The target is a PEGA domain-containing protein: MFRKIFAGLMGVALATGIGMTTAQAYTVKPAKLWVTAIAIGTPIEGAEIKVGDNTCTTGKNGTCVFELKPGMYEISVHEHGGASAHTKVNLQEKDIRFISLDLGASALHPSGHH

The starting design is a 78-residue minibinder: SLTLKDIEAFLKKFRGVSKEIIRNLAADLGEPDLIIKFEFVNFKGKIYVLDIPLKEFEEFEGSVNELIYEKLLEKKNQ

Folding the sequences together gives this model.
């Protein structure tokens, strides 16, 4: 309540130059995000996971790991058979987040071609 | 609503989260109040969320998957 005018008066301060030095002392701590692609409980190897501008291809555990600045991200997962899933996440500073997306039974298409 | 079928799909053969990952986070962060946030998106796009304190993983004698299973069951039964 009493915060609304609290810092407003500092605006007349000499923000030029001096403010830049103090502003650089502050750092934003990243979030860590694990994203897993599954097909009805089975991890999907070779799925492409995108989180914002970051892309990763899953290995045998179906999981990709991202370290990201706080913010809103869209997460999308695509597998070669055409199945996909997506969600949105709001990452806070220092978040530890695990997200599992089920692409459904159609993502279980074993090629069987060797 | 959350079903047993949804829970089984999320955790059946799932290996994305391991004890080693959780323990390493605990050791590196030294944050006893850390809350680990899980999101599960089923194939129809429904979203289920769990927030589990790190301390609860440290006190739980079973696997990560067993604790998550119990939490999802509690959510289903509410």
């Amino acid at each position: 309540m009493f915060r609304k005018i609290f810092a407003g008066l500092m605006g007349v301060a000499l923000a030029t130059g001096i403010g830049m030095t103090t502003a650089q002392a502050y750092t934003v701590k990243p979030a860590k995000l694990w994203v897993t692609a599954i097909a009805i409980g089975t991890p999907i190897e070779g799925a492409e996971i995108k989180v914002g501008d970051n892309t990763c291809t899953t290995g045998k555990n179906g999981t990709c790991v991202f370290e990201l600045k706080p913010g809103m991200y869209e997460i999308s997962v695509h597998e070669h058979g055409g199945a996909s899933a997506h969600t949105k996440v709001n990452l806070q500073e220092k978040d530890i987040r695990f997200i599992s997306l089920d692409l459904g039974a159609s993502a279980l298409h074993p090629s069987g071609h060797h | 609503s959350l079903t047993l079928k949804d829970i089984e799909a999320f955790l059946k053969k799932f290996r994305g989260v391991s004890k080693e990952i959780i323990r390493n986070l605990a050791a590196d962060l030294g944050e006893p109040d850390l809350i680990i946030k899980f999101e599960f998106v089923n194939f129809k796009g429904k979203i289920y969320v769990l927030d589990i304190p790190l301390k609860e993983f440290e006190e739980f004698e079973g696997s990560v998957n067993e604790l998550i299973y119990e939490k999802l069951l509690e959510k289903k039964n509410q």

The site centers on the target strand from Ile96 to Asp102, which pairs with the binder's first strand through backbone hydrogen bonds. The binder's second helix covers target Trp34, Ile96 and Phe98, while its first reaches target Ile40 and Gly41. All structures and binding outcomes here come from computation, not measurement. Each trial mutates the parent, the best design so far.

What does Lys37Tyr do in the binder's first strand? Predicted binding is essentially unchanged. Tyrosine keeps the backbone hydrogen bonds to target Ile96 and Phe98 and still rests against target Arg97. It loses a salt bridge to target Asp95 but also removes a positive charge beside Arg97, so the effects may cancel.

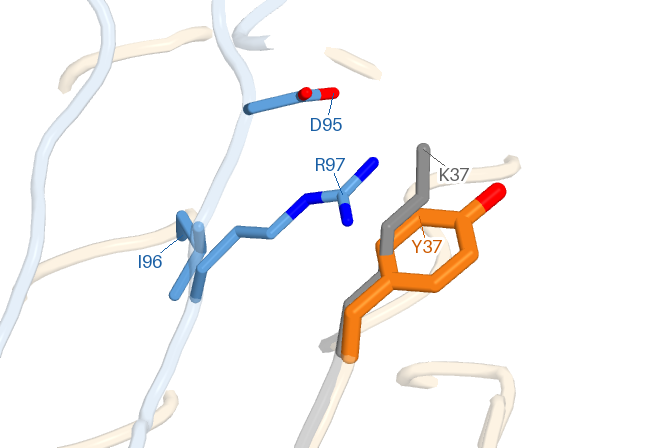
Lys37Tyr beside target Asp95, Ile96 and Arg97, with the old side chain gray, the new one orange and target residues blue. These views use one predicted model apiece and draw its polar contacts as dashes; the text counts only contacts that most of the models share.

How does Phe14Met, in the first helix, fare? It ranks far worse. Phenylalanine only grazes the target, and methionine makes no steady contact, yet the binder shifts and its strand loses hydrogen bonds to target Thr87 and Ser100. The ring may help hold the binder in shape for pairing.

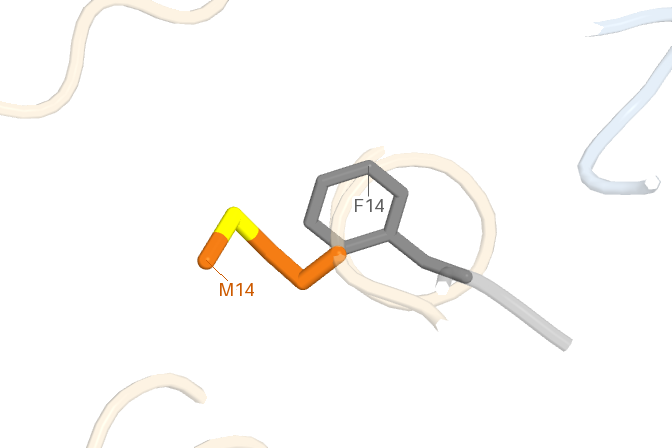
Phe14Met, with the old binder laid onto the new pose.

What follows from Phe38Ile in the strand? Predicted binding is greatly reduced. Phenylalanine lies against target Phe98, whereas the isoleucine variant cannot be placed reliably. A branched aliphatic side chain is probably a poor substitute for that aromatic contact.

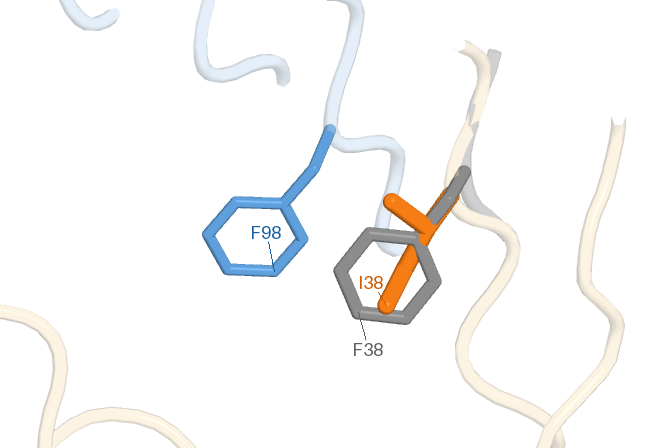
Phe38Ile with target Phe98.

Does Ala9Gly, in the first helix, matter? It is predicted to weaken binding. Alanine touches target Ile40 and forms a backbone hydrogen bond with target Gly41, and glycine keeps neither. Its flexibility may loosen the helix here.

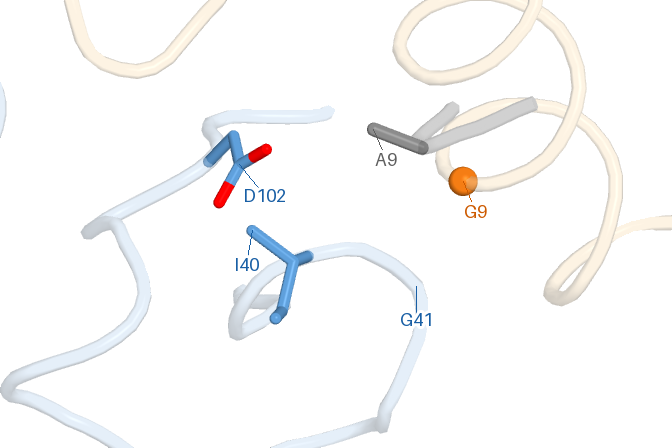
Ala9Gly near target Ile40, Gly41 and Asp102.

Back on the strand, what about Lys37Ala? This mutation ranks worse. The backbone bonds and contact with target Arg97 survive, while the salt bridge to target Asp95 goes. Tyrosine loses that bridge without penalty, which suggests that side-chain size matters here too.

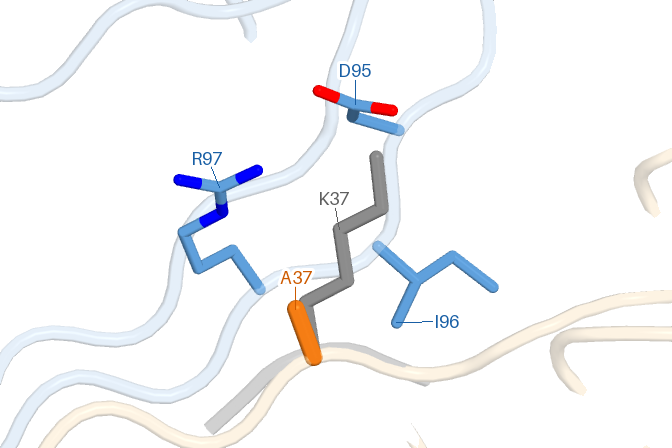
Lys37Ala beside target Asp95, Ile96 and Arg97.

What happens with Asn42Tyr at the strand's end? The ranking hardly moves. Tyrosine settles against target Asp102, which asparagine only brushes, but binder Phe43 loses that same partner and binder Glu39 loses its hydrogen bond to target Thr87. Gains and losses appear to balance.

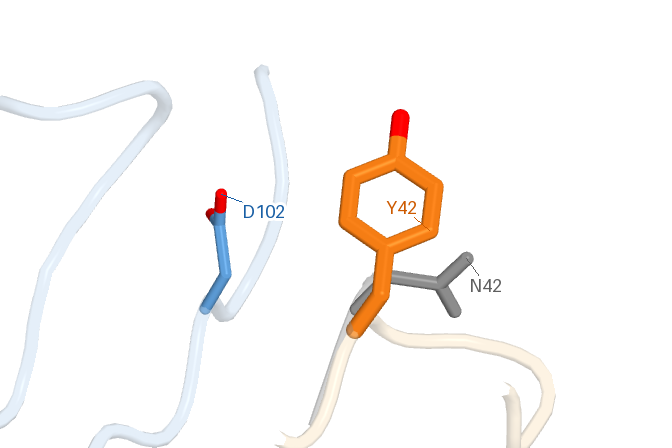
Asn42Tyr beside target Asp102.

How does the loop after the first helix respond to Val17Glu? Predicted binding is reduced. Valine contacts target Phe98, while glutamate leaves it and merely skims target Asn61. A charge likely suits this hydrophobic patch poorly.

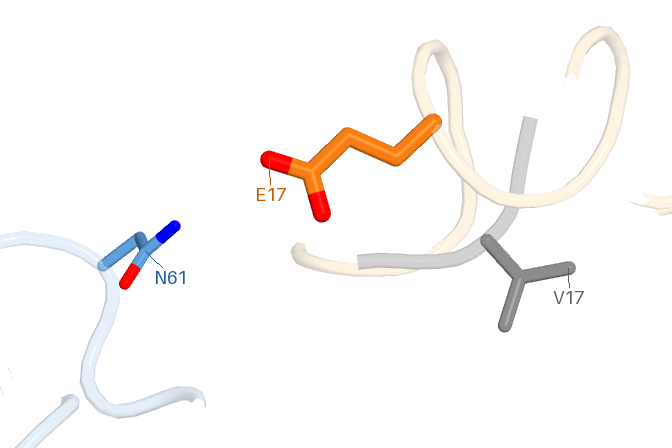
Val17Glu near target Asn61, with the old binder laid onto the new pose.

How does Phe38Tyr, in the strand, compare with the parent? It ranks worse. The ring still lies against target Phe98, but the binder shifts. Although binder Leu2 and Phe10 pick up contacts, binder Lys37 loses its salt bridge to target Asp95 and binder Glu39 its hydrogen bond to target Thr87. Keeping a ring costs less than switching to isoleucine, but the added hydroxyl seems hard to accommodate.

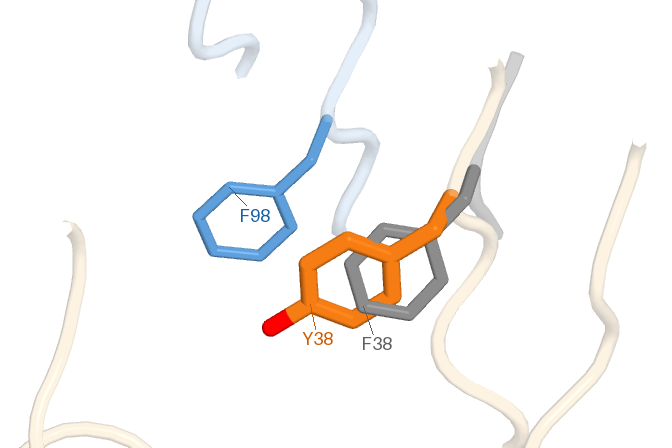
Phe38Tyr beside target Phe98.

What does Leu29Tyr do in the second helix? Predicted binding is improved, and this variant becomes the parent. Tyrosine keeps leucine's contact with target Ile96, reaches target Lys29, Lys32 and Lys94, and hydrogen-bonds to the backbone of target Pro30. The gain plausibly comes from a ring that can lie along lysine's carbon chain while offering a polar tip.

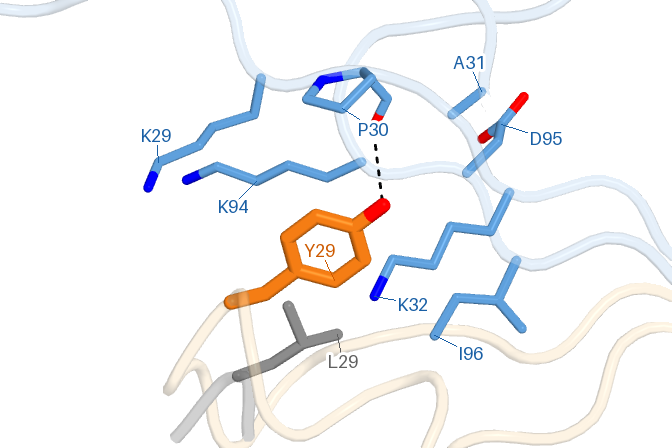
Leu29Tyr among target Lys29, Pro30, Lys32, Lys94 and Ile96, with the old binder laid onto the new pose.

And Glu31Met, in the following loop? It ranks about level with the parent. Methionine still leans on target Lys94 but cannot form glutamate's salt bridge with it. That charge pair may add little, as often happens where water competes for both partners.

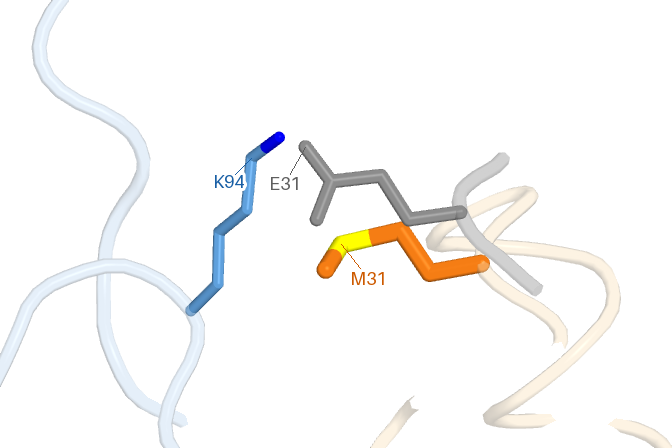
Glu31Met beside target Lys94.

Where does the strand mutation Phe40Tyr rank? It ranks better and is carried forward. Phenylalanine rests on target Ser100 and Asp102, which tyrosine touches only lightly, so the local contacts do not explain the gain. A salt bridge appears between binder Lys13 and target Asp102, but its contribution is uncertain.

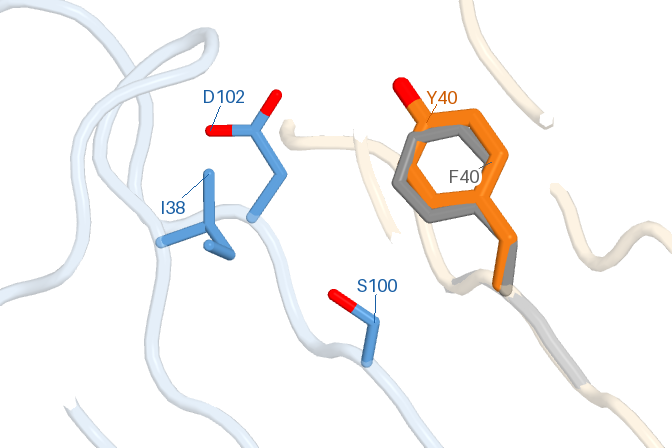
Phe40Tyr near target Ile38, Ser100 and Asp102.

What comes of Glu39Tyr next door? It is predicted to weaken binding. Backbone pairing with target Phe98 and Ser100 holds, but the side chain trades its hydrogen bond to target Thr87 for a bond and packing with target Arg97. The Thr87 link seems the more valuable.

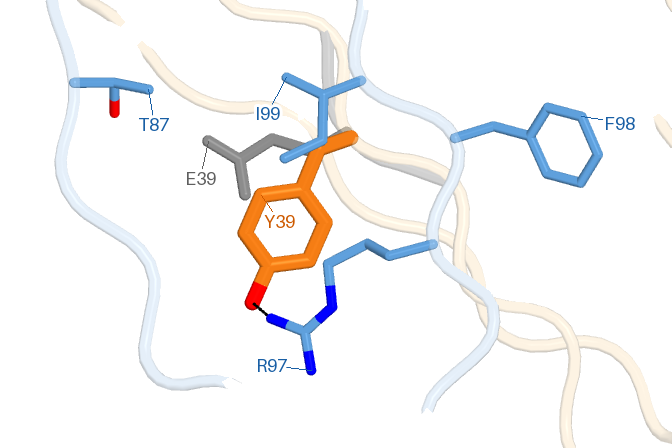
Glu39Tyr among target Thr87, Arg97, Phe98 and Ile99.

How much difference does Leu25Val make in the second helix? Predicted binding falls sharply. Valine still meets target Lys32 and Ile96 and adds target Trp34, but loses leucine's contact with target Phe98 and its backbone hydrogen bond to Lys32. Shorter reach and valine's lower preference for helices could both contribute.

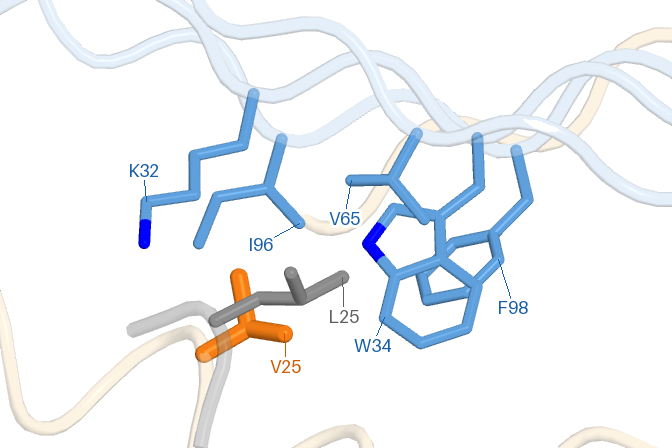
Leu25Val among target Lys32, Trp34, Ile96 and Phe98.

What is the effect of Phe43Ser, just past the strand? Predicted binding stays about the same. Serine keeps the contact with target Asp102 and gives up the one with target Gly104, so a ring at this edge appears dispensable.

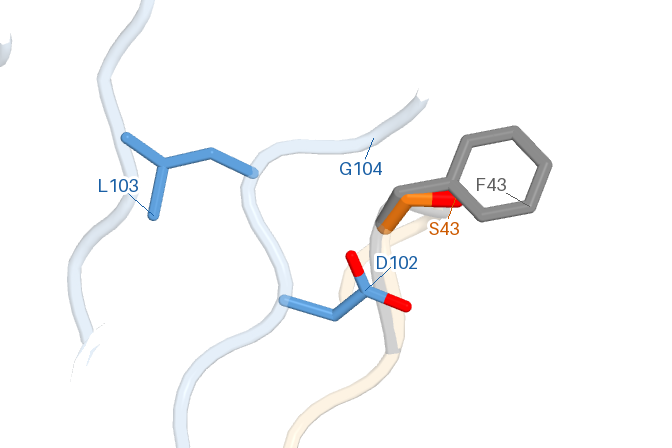
Phe43Ser beside target Asp102, Leu103 and Gly104.

Does Ile21Thr, in the second helix, change the ranking? It leaves it much as it was. Both side chains contact target Trp34 and Phe98, and threonine's similar branched shape probably preserves enough of the fit.

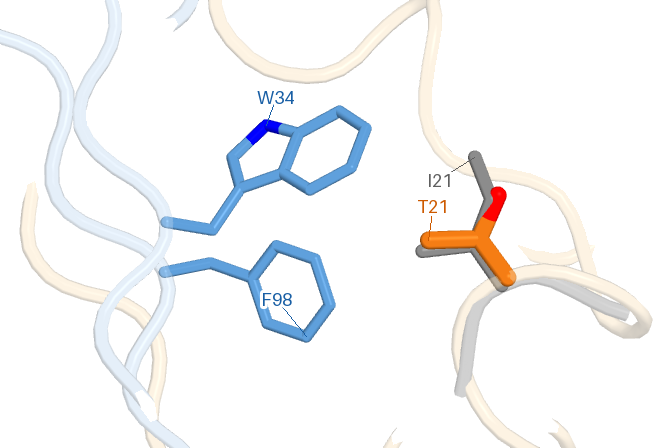
Ile21Thr beside target Trp34 and Phe98.

What happens with Lys13Ala in the first helix? It is predicted to strengthen binding and joins the parent. Lysine's packing against target Ile38 and Ser100, hydrogen bond to target Ile40 and salt bridge to target Asp102 give way to a hydrogen bond from alanine's backbone to Ser100. Binder Phe14 also gains contact with target Trp34 and Ile99, suggesting that the smaller residue lets the helix seat more closely.

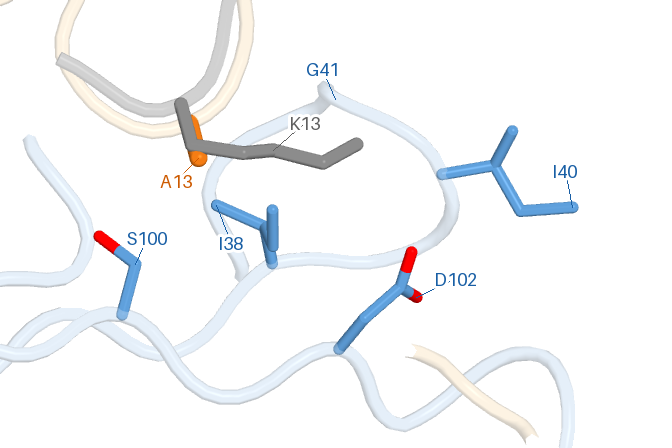
Lys13Ala near target Ile38, Ile40, Ser100 and Asp102.

How does the strand take Glu39Pro? The variant ranks far worse. Hydrogen bonds to target Thr87 and the backbone of target Phe98 disappear, though the backbone bond to target Ser100 remains. Proline has no amide hydrogen to donate, which likely disrupts the strand pairing.

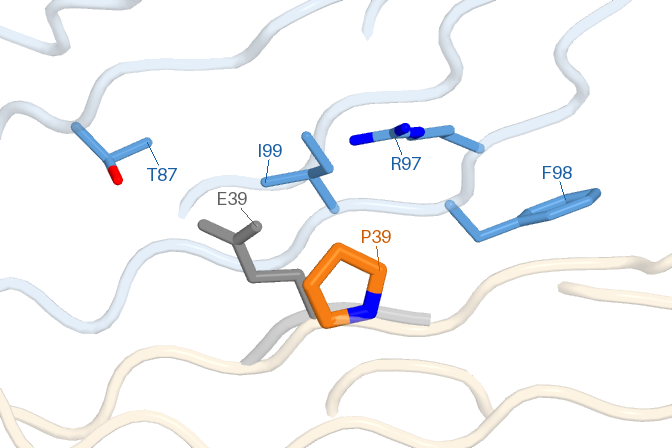
Glu39Pro among target Thr87, Arg97, Phe98 and Ile99.

The best design carries Leu29Tyr/Phe40Tyr/Lys13Ala and ranks far better than the start, with a confidently predicted interface: SLTLKDIEAFLKAFRGVSKEIIRNLAADYGEPDLIIKFEYVNFKGKIYVLDIPLKEFEEFEGSVNELIYEKLLEKKNQ

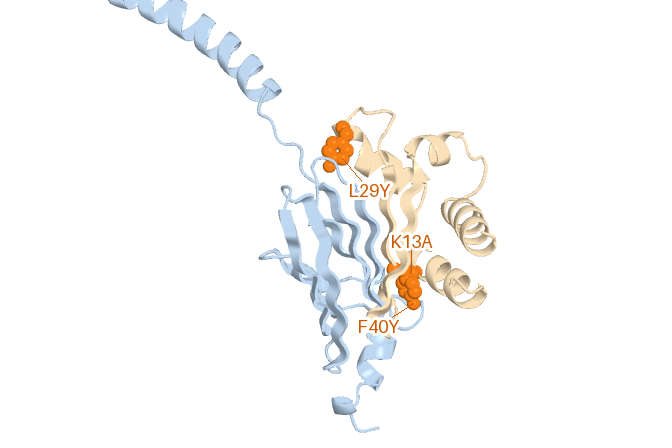
The final complex, with the target pale blue, the binder pale orange and side chains that differ from the start as orange spheres.

What, then, does this target want? The predictions favor a binder strand whose residues 37, 39 and 41 pair with the target backbone from Ile96 to Asp102, with a large side chain at 37 and glutamate at 39 reaching target Thr87. Around target Phe98 they favor hydrophobic cover from binder Phe14, Val17, Leu25 and Phe38. They also prefer tyrosine at binder position 29 among the target's lysines, tyrosine at 40 beside target Asp102, to which it hydrogen-bonds in the final model, and a small alanine at 13.

Binder positions 21, 31, 42 and 43 tolerate the substitutions tried. The changes to avoid, by these predictions, are proline in the paired strand, glycine at 9, a negative charge at 17, a shorter side chain at 25, and replacing phenylalanine at 14 or 38.